Nanobody design against a YugN-like family protein

Target, a YugN-like family protein from Bacillales: MKFEQFGIENKEMKFGLLETIMAHHRFVREGQWDYERAMYDMKYEKQSTGEVFYLRIPVYAIQGEIEDRQAVVRMLTPLLGKHYYPHGVEYDEEFPPEIVKDCERRLTALLETLEK

Starting binder, a nanobody of 124 residues: QVQLVESGGGLVQAGGSLRLSCAASERISSDYALGWFRQAPGKEREFVAAIILVFGLTDYADSVKGRFTISRDNNKNTISLQMNSLKPEDTAVYYCAASRYFLTATSPSGYDHWGQGTQVTVSS

Predicted starting complex, target first:
């Protein structure tokens, strides 16, 4: 699922500022070492079924390198995906309505912060 | 465990065209980025082109912009590199690569899976 309606795509800012904003909104930057790319995730896990979902906000460096607080980054369209071990994440799925509503709430709050 | 196999390399005269293909052993998840790199003798492996599957977004090295086109087959197991207006400087082994971190990268270290390579030779 793509969240195109929130106006997050193509927002640009310093990496240091983005890190602070995303941490405040409880997104986590996971695990792969790259100086050109970052991804901010929020994990949804259904304990009863073991199903795992990610609200993902990809960003890439347009100036400088990721990890440099003075780098300039550009945000891509937020995604909701379902994790299929070991295949990967799929985005063209049906999602639980309660998860979609929580994603929309979080993206609304994030956009309000990004527009300050 | 994705395995990648390149094909379509060969000998071509300058100004000619080739189409490279990269076949995956299984359907690649839409959260991957796929790319082409090349390595000339005595040189480091360099970025050529990449595609972010979920967005259909492409990126190209400056040296190939306007001449090369990366695309995905609708079967979703194959990507291609259409190479037009080939120059002797394009002579290299071409590698297909895949990254689970679905944004494109220009560094080889950003890619988790690699093919064996296919030779492209452009004669003057």

The site comprised target strand residues 37–39, 56, 58–60, 79, 84 and 88–90, together with neighbouring loops. At the start, the binder's CDR1 lay along target H87 to Y91, CDR2 met target K2, L76 and L79, and CDR3 covered target E36 to M39 and P58. All structures and binding effects were computed with a model, and none was measured. Numbering is sequential along each chain, with no antibody scheme, and residues belong to the binder unless marked as the target's. Each variant was made from the best design so far, called the parent sequence.

1. For the S29N+D31S+L57M+F102E variant, the predicted strength of binding shrank, and the model could not place the binder reliably. S29 and D31 in CDR1 had hydrogen-bonded to the backbone of target V89, while F102 in CDR3 had rested on target M39, P58 and L79. A carboxylate on that nonpolar patch was a plausible liability, although no edit was tested separately.

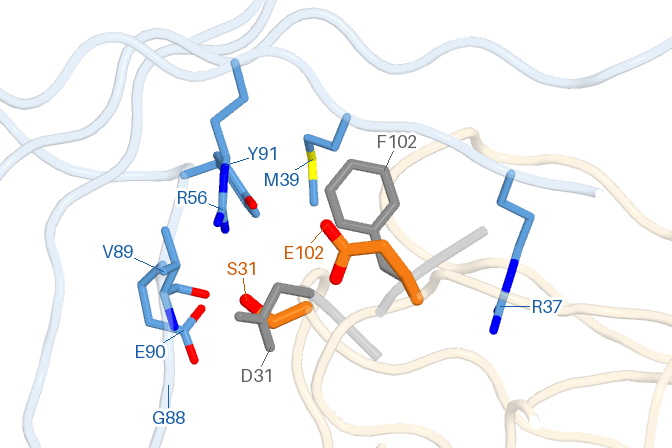
F102E and D31S, with the variant laid onto the earlier pose, show old side chains in gray, new ones in orange and target residues, including M39 and V89, in blue. In every panel, a dashed line is a polar contact in that particular model; a bond that most other predictions lack is treated as absent in the text.

2. Per the model, S30N+F55L+L103Y+A105K probably lowered affinity for the target. No dependable structure emerged. The edits touched all three loops, replacing the serine bonded to target E90, the ring against target L76 and L79, and the residues at 103 and 105 beside target R37. The cause could not be singled out.

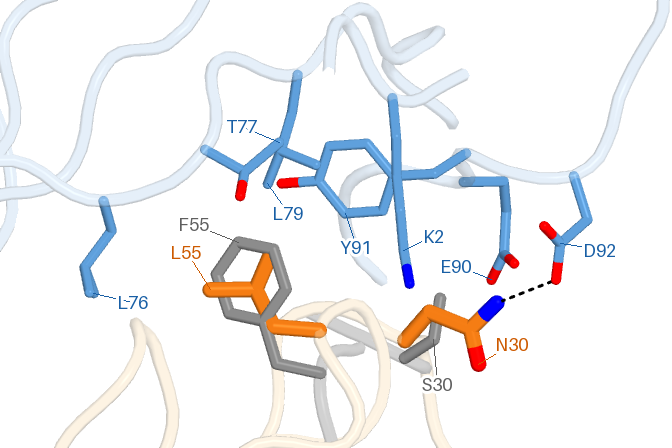
F55L and S30N are shown with target L76, L79 and E90.

3. As a result of S29K+R100A+F102Y, predicted affinity was lost, and the binder's position was again uncertain. R100 had made no lasting contact, so suspicion fell more on the lysine beside target H87 and G88, or on the hydroxyl added to a ring in nonpolar surroundings.

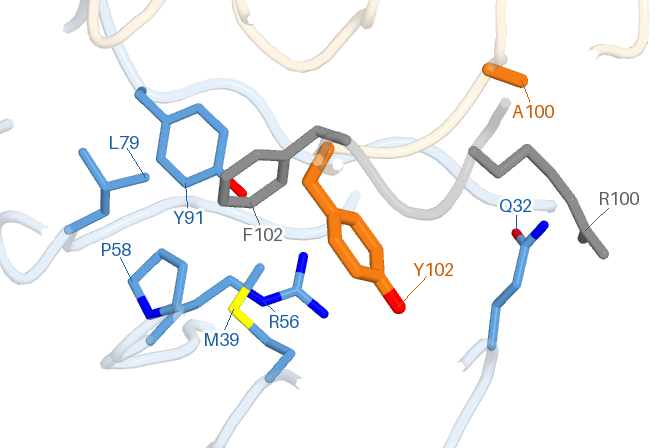
F102Y and R100A are shown with target Q32, M39 and P58.

4. The binder bearing S29Y+S30G+G110K was predicted to engage the target more tightly than the parent sequence did. The larger Y29 reached target Y84 while lying against target H87, G88 and V89. G30 bonded to target E90 through its main chain, and both G30 and D31 formed backbone-to-backbone hydrogen bonds with target V89. In CDR3, K110 gave up the glycine's bond to target R37, and T106 lost a bond to target E36. A closer fit of CDR1 to the target strand probably outweighed these losses. All three edits were carried forward.

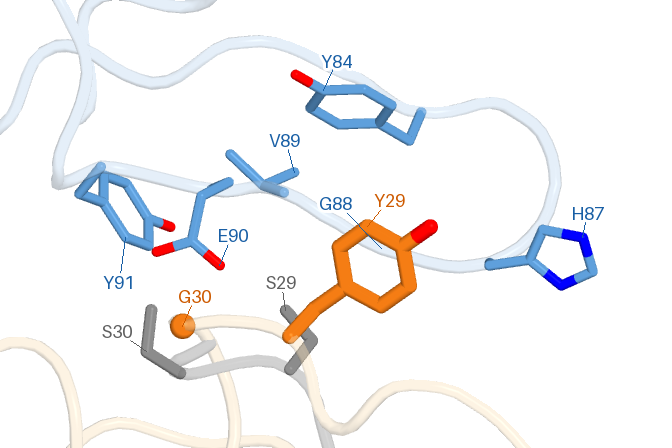
S29Y and S30G are shown with target Y84, V89 and E90.

5. For the D31N variant, the computed strength of binding grew. N31 kept the bonds to target V89 and added one to the backbone of target H87, although it left target Y91 and Y29 lost some packing. An amide can donate hydrogen bonds to backbone carbonyls, whereas a charged carboxylate cannot, which may explain the preference. This variant became the parent sequence.

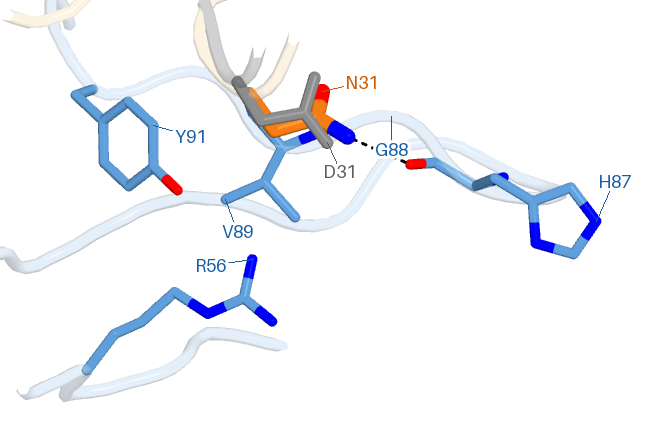
D31N is shown with target H87, G88 and V89.

6. Per the model, V54F probably reduced affinity. V54 in CDR2 had packed against target L79 and Y91, with its backbone bonded to target K2. The phenylalanine touched target K2, Y91 and D92 but lost both that bond and the contact with target L79. F55 also left target L76, and R27 lost a salt bridge to target E93. The ring seemed too bulky to sit where valine had.

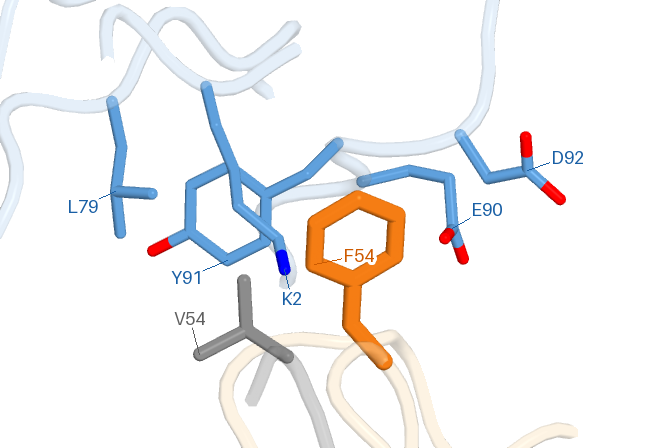
V54F is shown with target K2, L79 and Y91.

7. With V54P+F55M+Y101F, predicted affinity fell sharply, and the model settled on no reliable complex. Proline lacks a backbone NH and restricts loop shape, which may have disturbed the bond to target K2. The variant also removed the ring against target L76 and L79 and the hydroxyl of Y101, a residue then lying on target Q32.

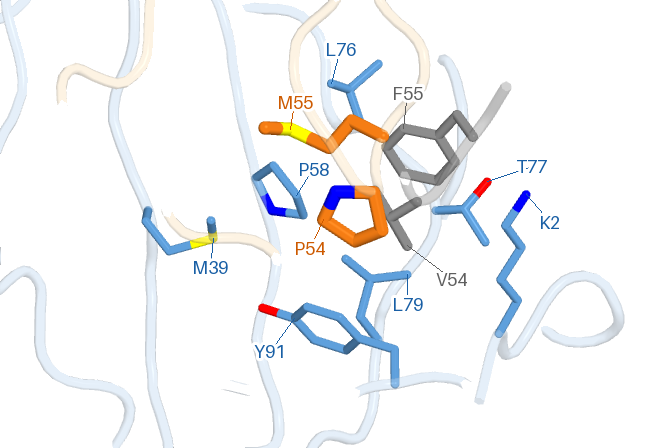
F55M and V54P are shown with target K2, L76 and L79.

8. The binder bearing F55W was expected to engage the target about as tightly as the parent sequence did. The indole kept target L76 and exchanged target L79 for target K2. Elsewhere, F102 picked up target L79 and K110 paired with target E36, while R27 lost its bridge to target E93. Gains and losses apparently balanced, and the edit was not adopted at this point.

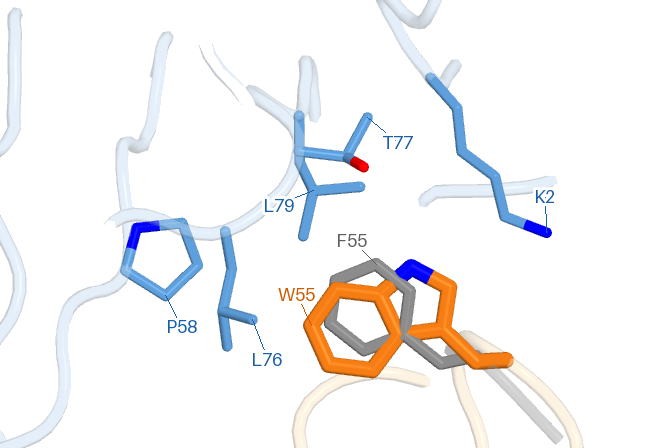
F55W is shown with target K2, L76 and L79.

9. For the G30S+N31D+Y101G+L103G variant, the predicted strength of binding shrank greatly, with no trustworthy binding geometry. The CDR1 edits reversed earlier changes beside target V89, and the glycines removed side chains that had touched target Q32 and R37. Either region could have been responsible.

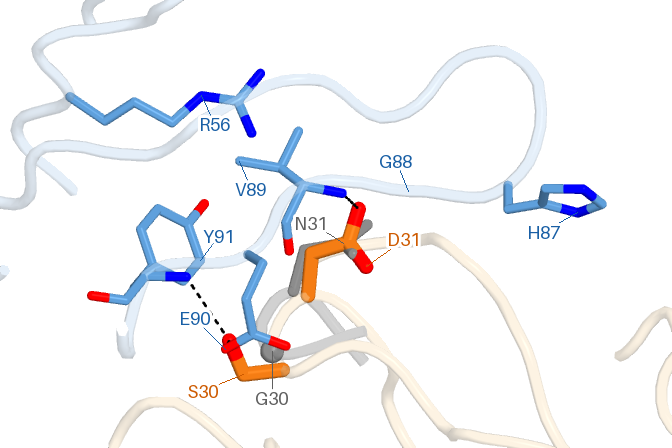
N31D and G30S are shown with target H87, V89 and E90.

10. Per the model, Y29F+V54Y+R100W probably weakened binding. Much of the packing survived: F29 on target Y84 and G88, Y54 on target L79 and Y91, and W100 on target H87. Hydrogen bonds disappeared, however, between position 54 and target K2, position 100 and target H87, and G30 and target E90. Aromatic contact apparently did not make up for them, and the parent sequence stood.

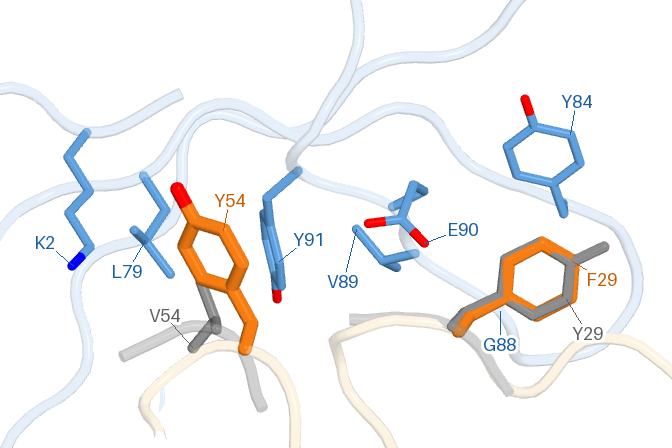
V54Y and Y29F are shown with target K2, Y84 and Y91.

11. As a result of R100E, predicted affinity was essentially neither gained nor lost. The glutamate still touched target H87, without the arginine's hydrogen bond. Y101 gained bonds to the backbone of target R37 and A38, while R27 lost its bridge to target E93. Tolerance of a charge reversal suggested that position 100 did not need to be positive. The parent sequence was unchanged.

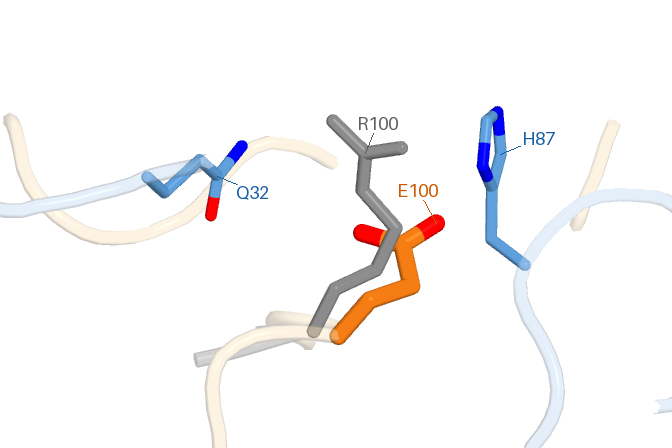
R100E is shown with target Q32 and H87.

12. The binder bearing V54L+L103G+A105L was predicted to engage the target far less tightly than the parent sequence did. L54 retained the valine's packing but not its bond to target K2, and F55 slipped off target L79. G103 lost the leucine's packing and backbone bond with target R37, which L105 only grazed. F102 gained contact with target R37 and A38, but weakening both loops probably cost more.

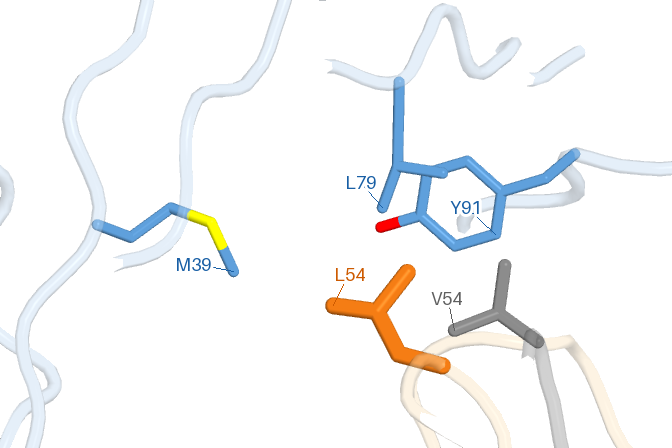
V54L is shown with target M39, L79 and Y91.

13. For the Y101G variant, the modelled strength of binding grew. The tyrosine had lain against target Q32, whereas the glycine merely brushed target W33 and R37. The benefit seemed to be indirect: F102 now packed against target W33 and R37, perhaps because the loop had more room or flexibility. F55 also gained target K2, although V54 lost its bond to that residue. The edit was carried forward, despite having appeared in the poorly scoring combination of variant 9.

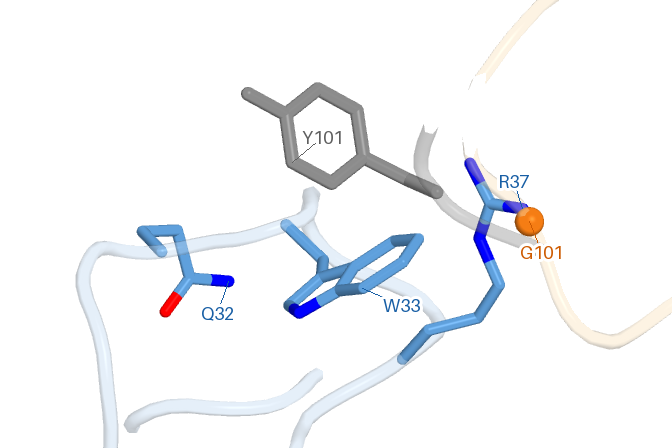
Y101G is shown with target Q32, W33 and R37.

14. Per the model, Y29I+N31R+F102D+L103E probably lowered affinity by a wide margin. The complex could not be modelled with confidence. F102 had nestled among target W33, R37, M39, P58, V59 and L76, and L103 against target R37 and Y60. Acids probably suited this largely nonpolar surface poorly, even with an arginine nearby, but CDR1 had also lost its ring and its amide.

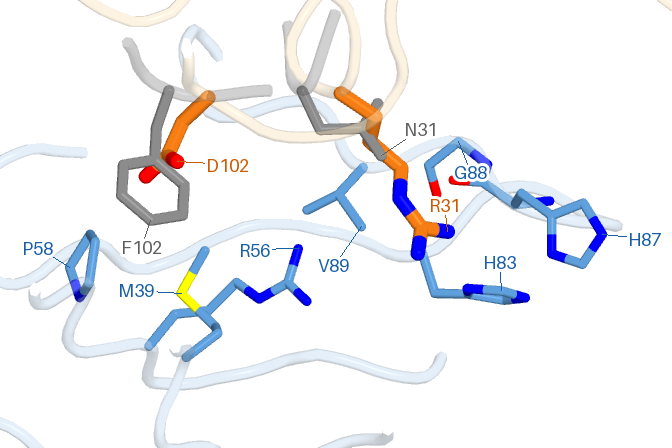
N31R and F102D, with the variant laid onto the earlier pose, are shown with target M39, P58 and V89.

15. As a result of N31D, much predicted affinity was lost. The aspartate stayed bonded to target V89 but lost the bond to the backbone of target H87 and the packing on target Y91. Y29 and R100 made new contacts with target H87, while F102 drew away from target R37 and L76. This reversal of variant 5 supported the inference that the position needed a neutral hydrogen-bond donor.

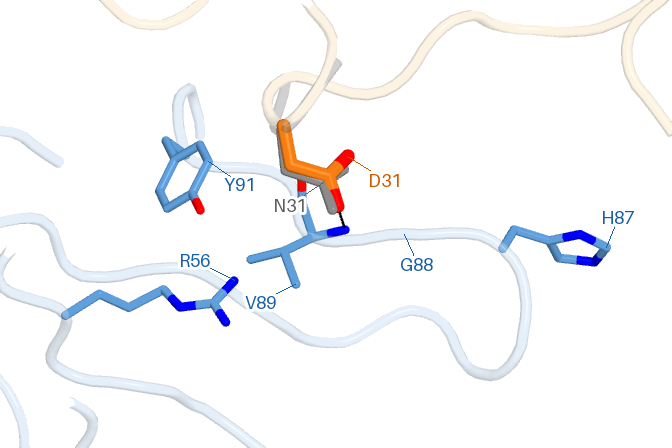
N31D is shown with target H87, V89 and Y91.

16. The binder bearing Y29S+N31D+G101W was expected to bind much more weakly than the parent sequence did. D31 formed a salt bridge with target R56 but again missed the backbone of target H87. S29 did not reach target Y84, G30 lost its bond to target E90, and W101 spread across target Q32, W33 and R37. The new charge pair and large ring did not rescue a variant in which every edit removed an earlier adopted residue.

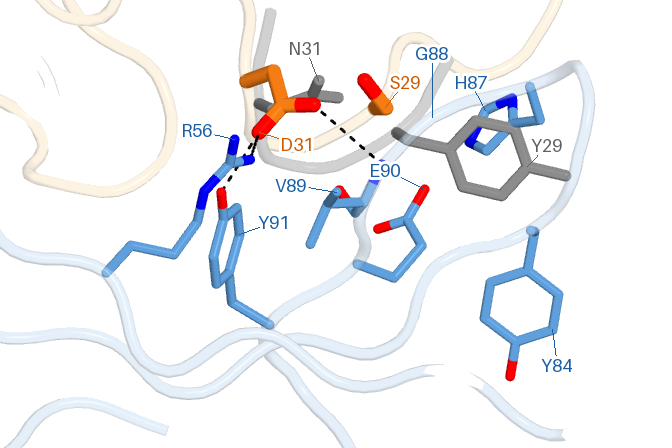
N31D and Y29S are shown with target R56, Y84 and H87.

17. For the F55W+L57T+R100E+S107R variant, the predicted strength of binding grew. R107 in CDR3 formed a salt bridge with target E36, where the serine had made no lasting contact. W55 added target T77 to the phenylalanine's partners, and V54 regained its bond to target K2. E100 kept target W33 but left target H87, and position 57 still had no steady partner. F55W and R100E had each been neutral on an earlier parent sequence, so the salt bridge was an attractive explanation, though an unproven one. All four edits were kept.

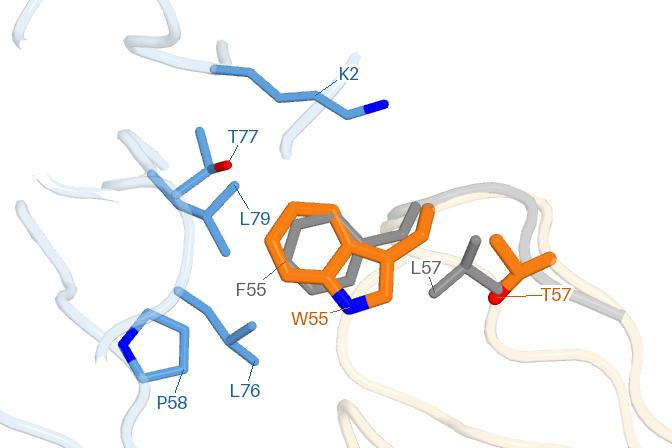
F55W and L57T are shown with target K2, L76, T77 and L79.

18. Per the model, F102V probably lowered affinity for the target. The valine touched only target P58, losing the ring's contacts with target W33, R37, M39, V59 and L76. W55 also lost target L76. Being nonpolar was apparently not enough here, since the side chain also needed the size to span the patch.

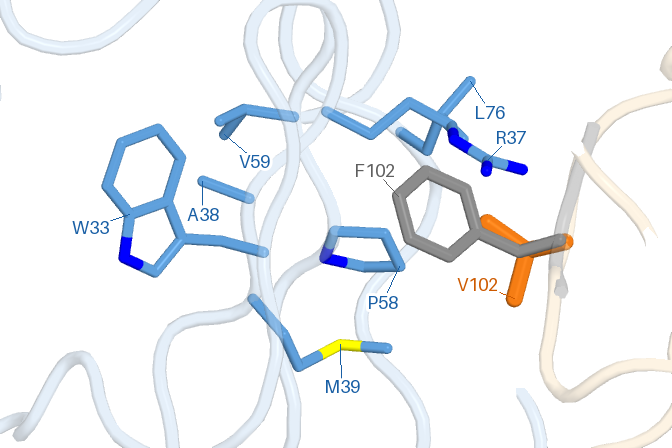
F102V is shown with target W33, M39, P58 and L76.

19. With Y29F+V54F+L103Q, computed affinity dropped steeply, and no convincing arrangement of the complex was found. V54F had already been unfavorable alone. Losing the hydroxyl of Y29 near target Y84, or placing a polar glutamine against target R37 and Y60, may have added to the cost.

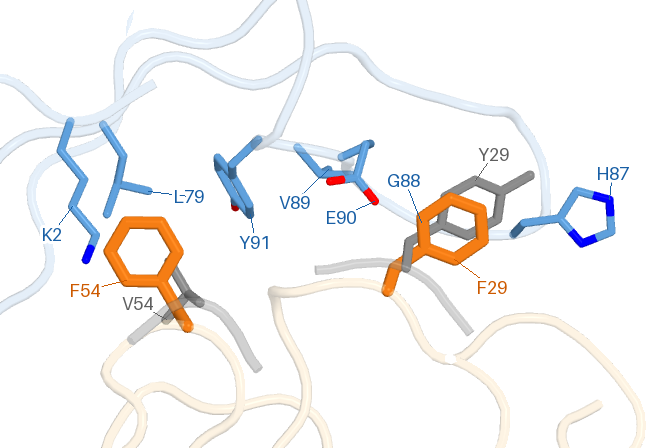
Y29F and V54F are shown with target K2, L79, G88 and Y91.

The best design was variant 17, which carried S29Y+S30G+D31N+F55W+L57T+R100E+Y101G+S107R+G110K. It had a confidently modelled interface and was predicted to bind far better than the starting nanobody.

Final sequence: QVQLVESGGGLVQAGGSLRLSCAASERIYGNYALGWFRQAPGKEREFVAAIILVWGTTDYADSVKGRFTISRDNNKNTISLQMNSLKPEDTAVYYCAASEGFLTATRPSKYDHWGQGTQVTVSS

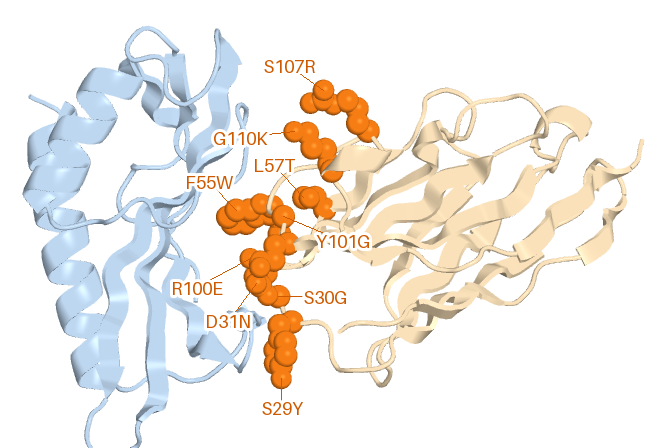
The final complex shows the target in pale blue, the binder in pale orange and side chains that differ from the start as orange spheres.

In CDR1, the predictions favored a close fit to the backbone of target H87 to E90. Asparagine at 31 had the clearest support, accompanied by G30, by Y29 against target Y84, and by R27 paired with target E90. In CDR2, they favored a compact valine at 54 against target L79 and Y91, and an aromatic residue at 55 over target K2, L76 and L79.

In CDR3, the predictions favored phenylalanine at 102 on the patch around target W33, M39 and P58, with glycine before it and leucine after it against target R37 and Y60. Position 100 tolerated either charge. In the final model, R107 paired with target E36 and K110 with target D34 and E36, suggesting a place for positive side chains, though neither edit was tested alone. The changes most clearly disfavored were aspartate at 31, phenylalanine at 54 and a small valine at 102. Acids at 102 and polar or glycine replacements at 103 also looked worth avoiding, but that evidence came only from combined edits.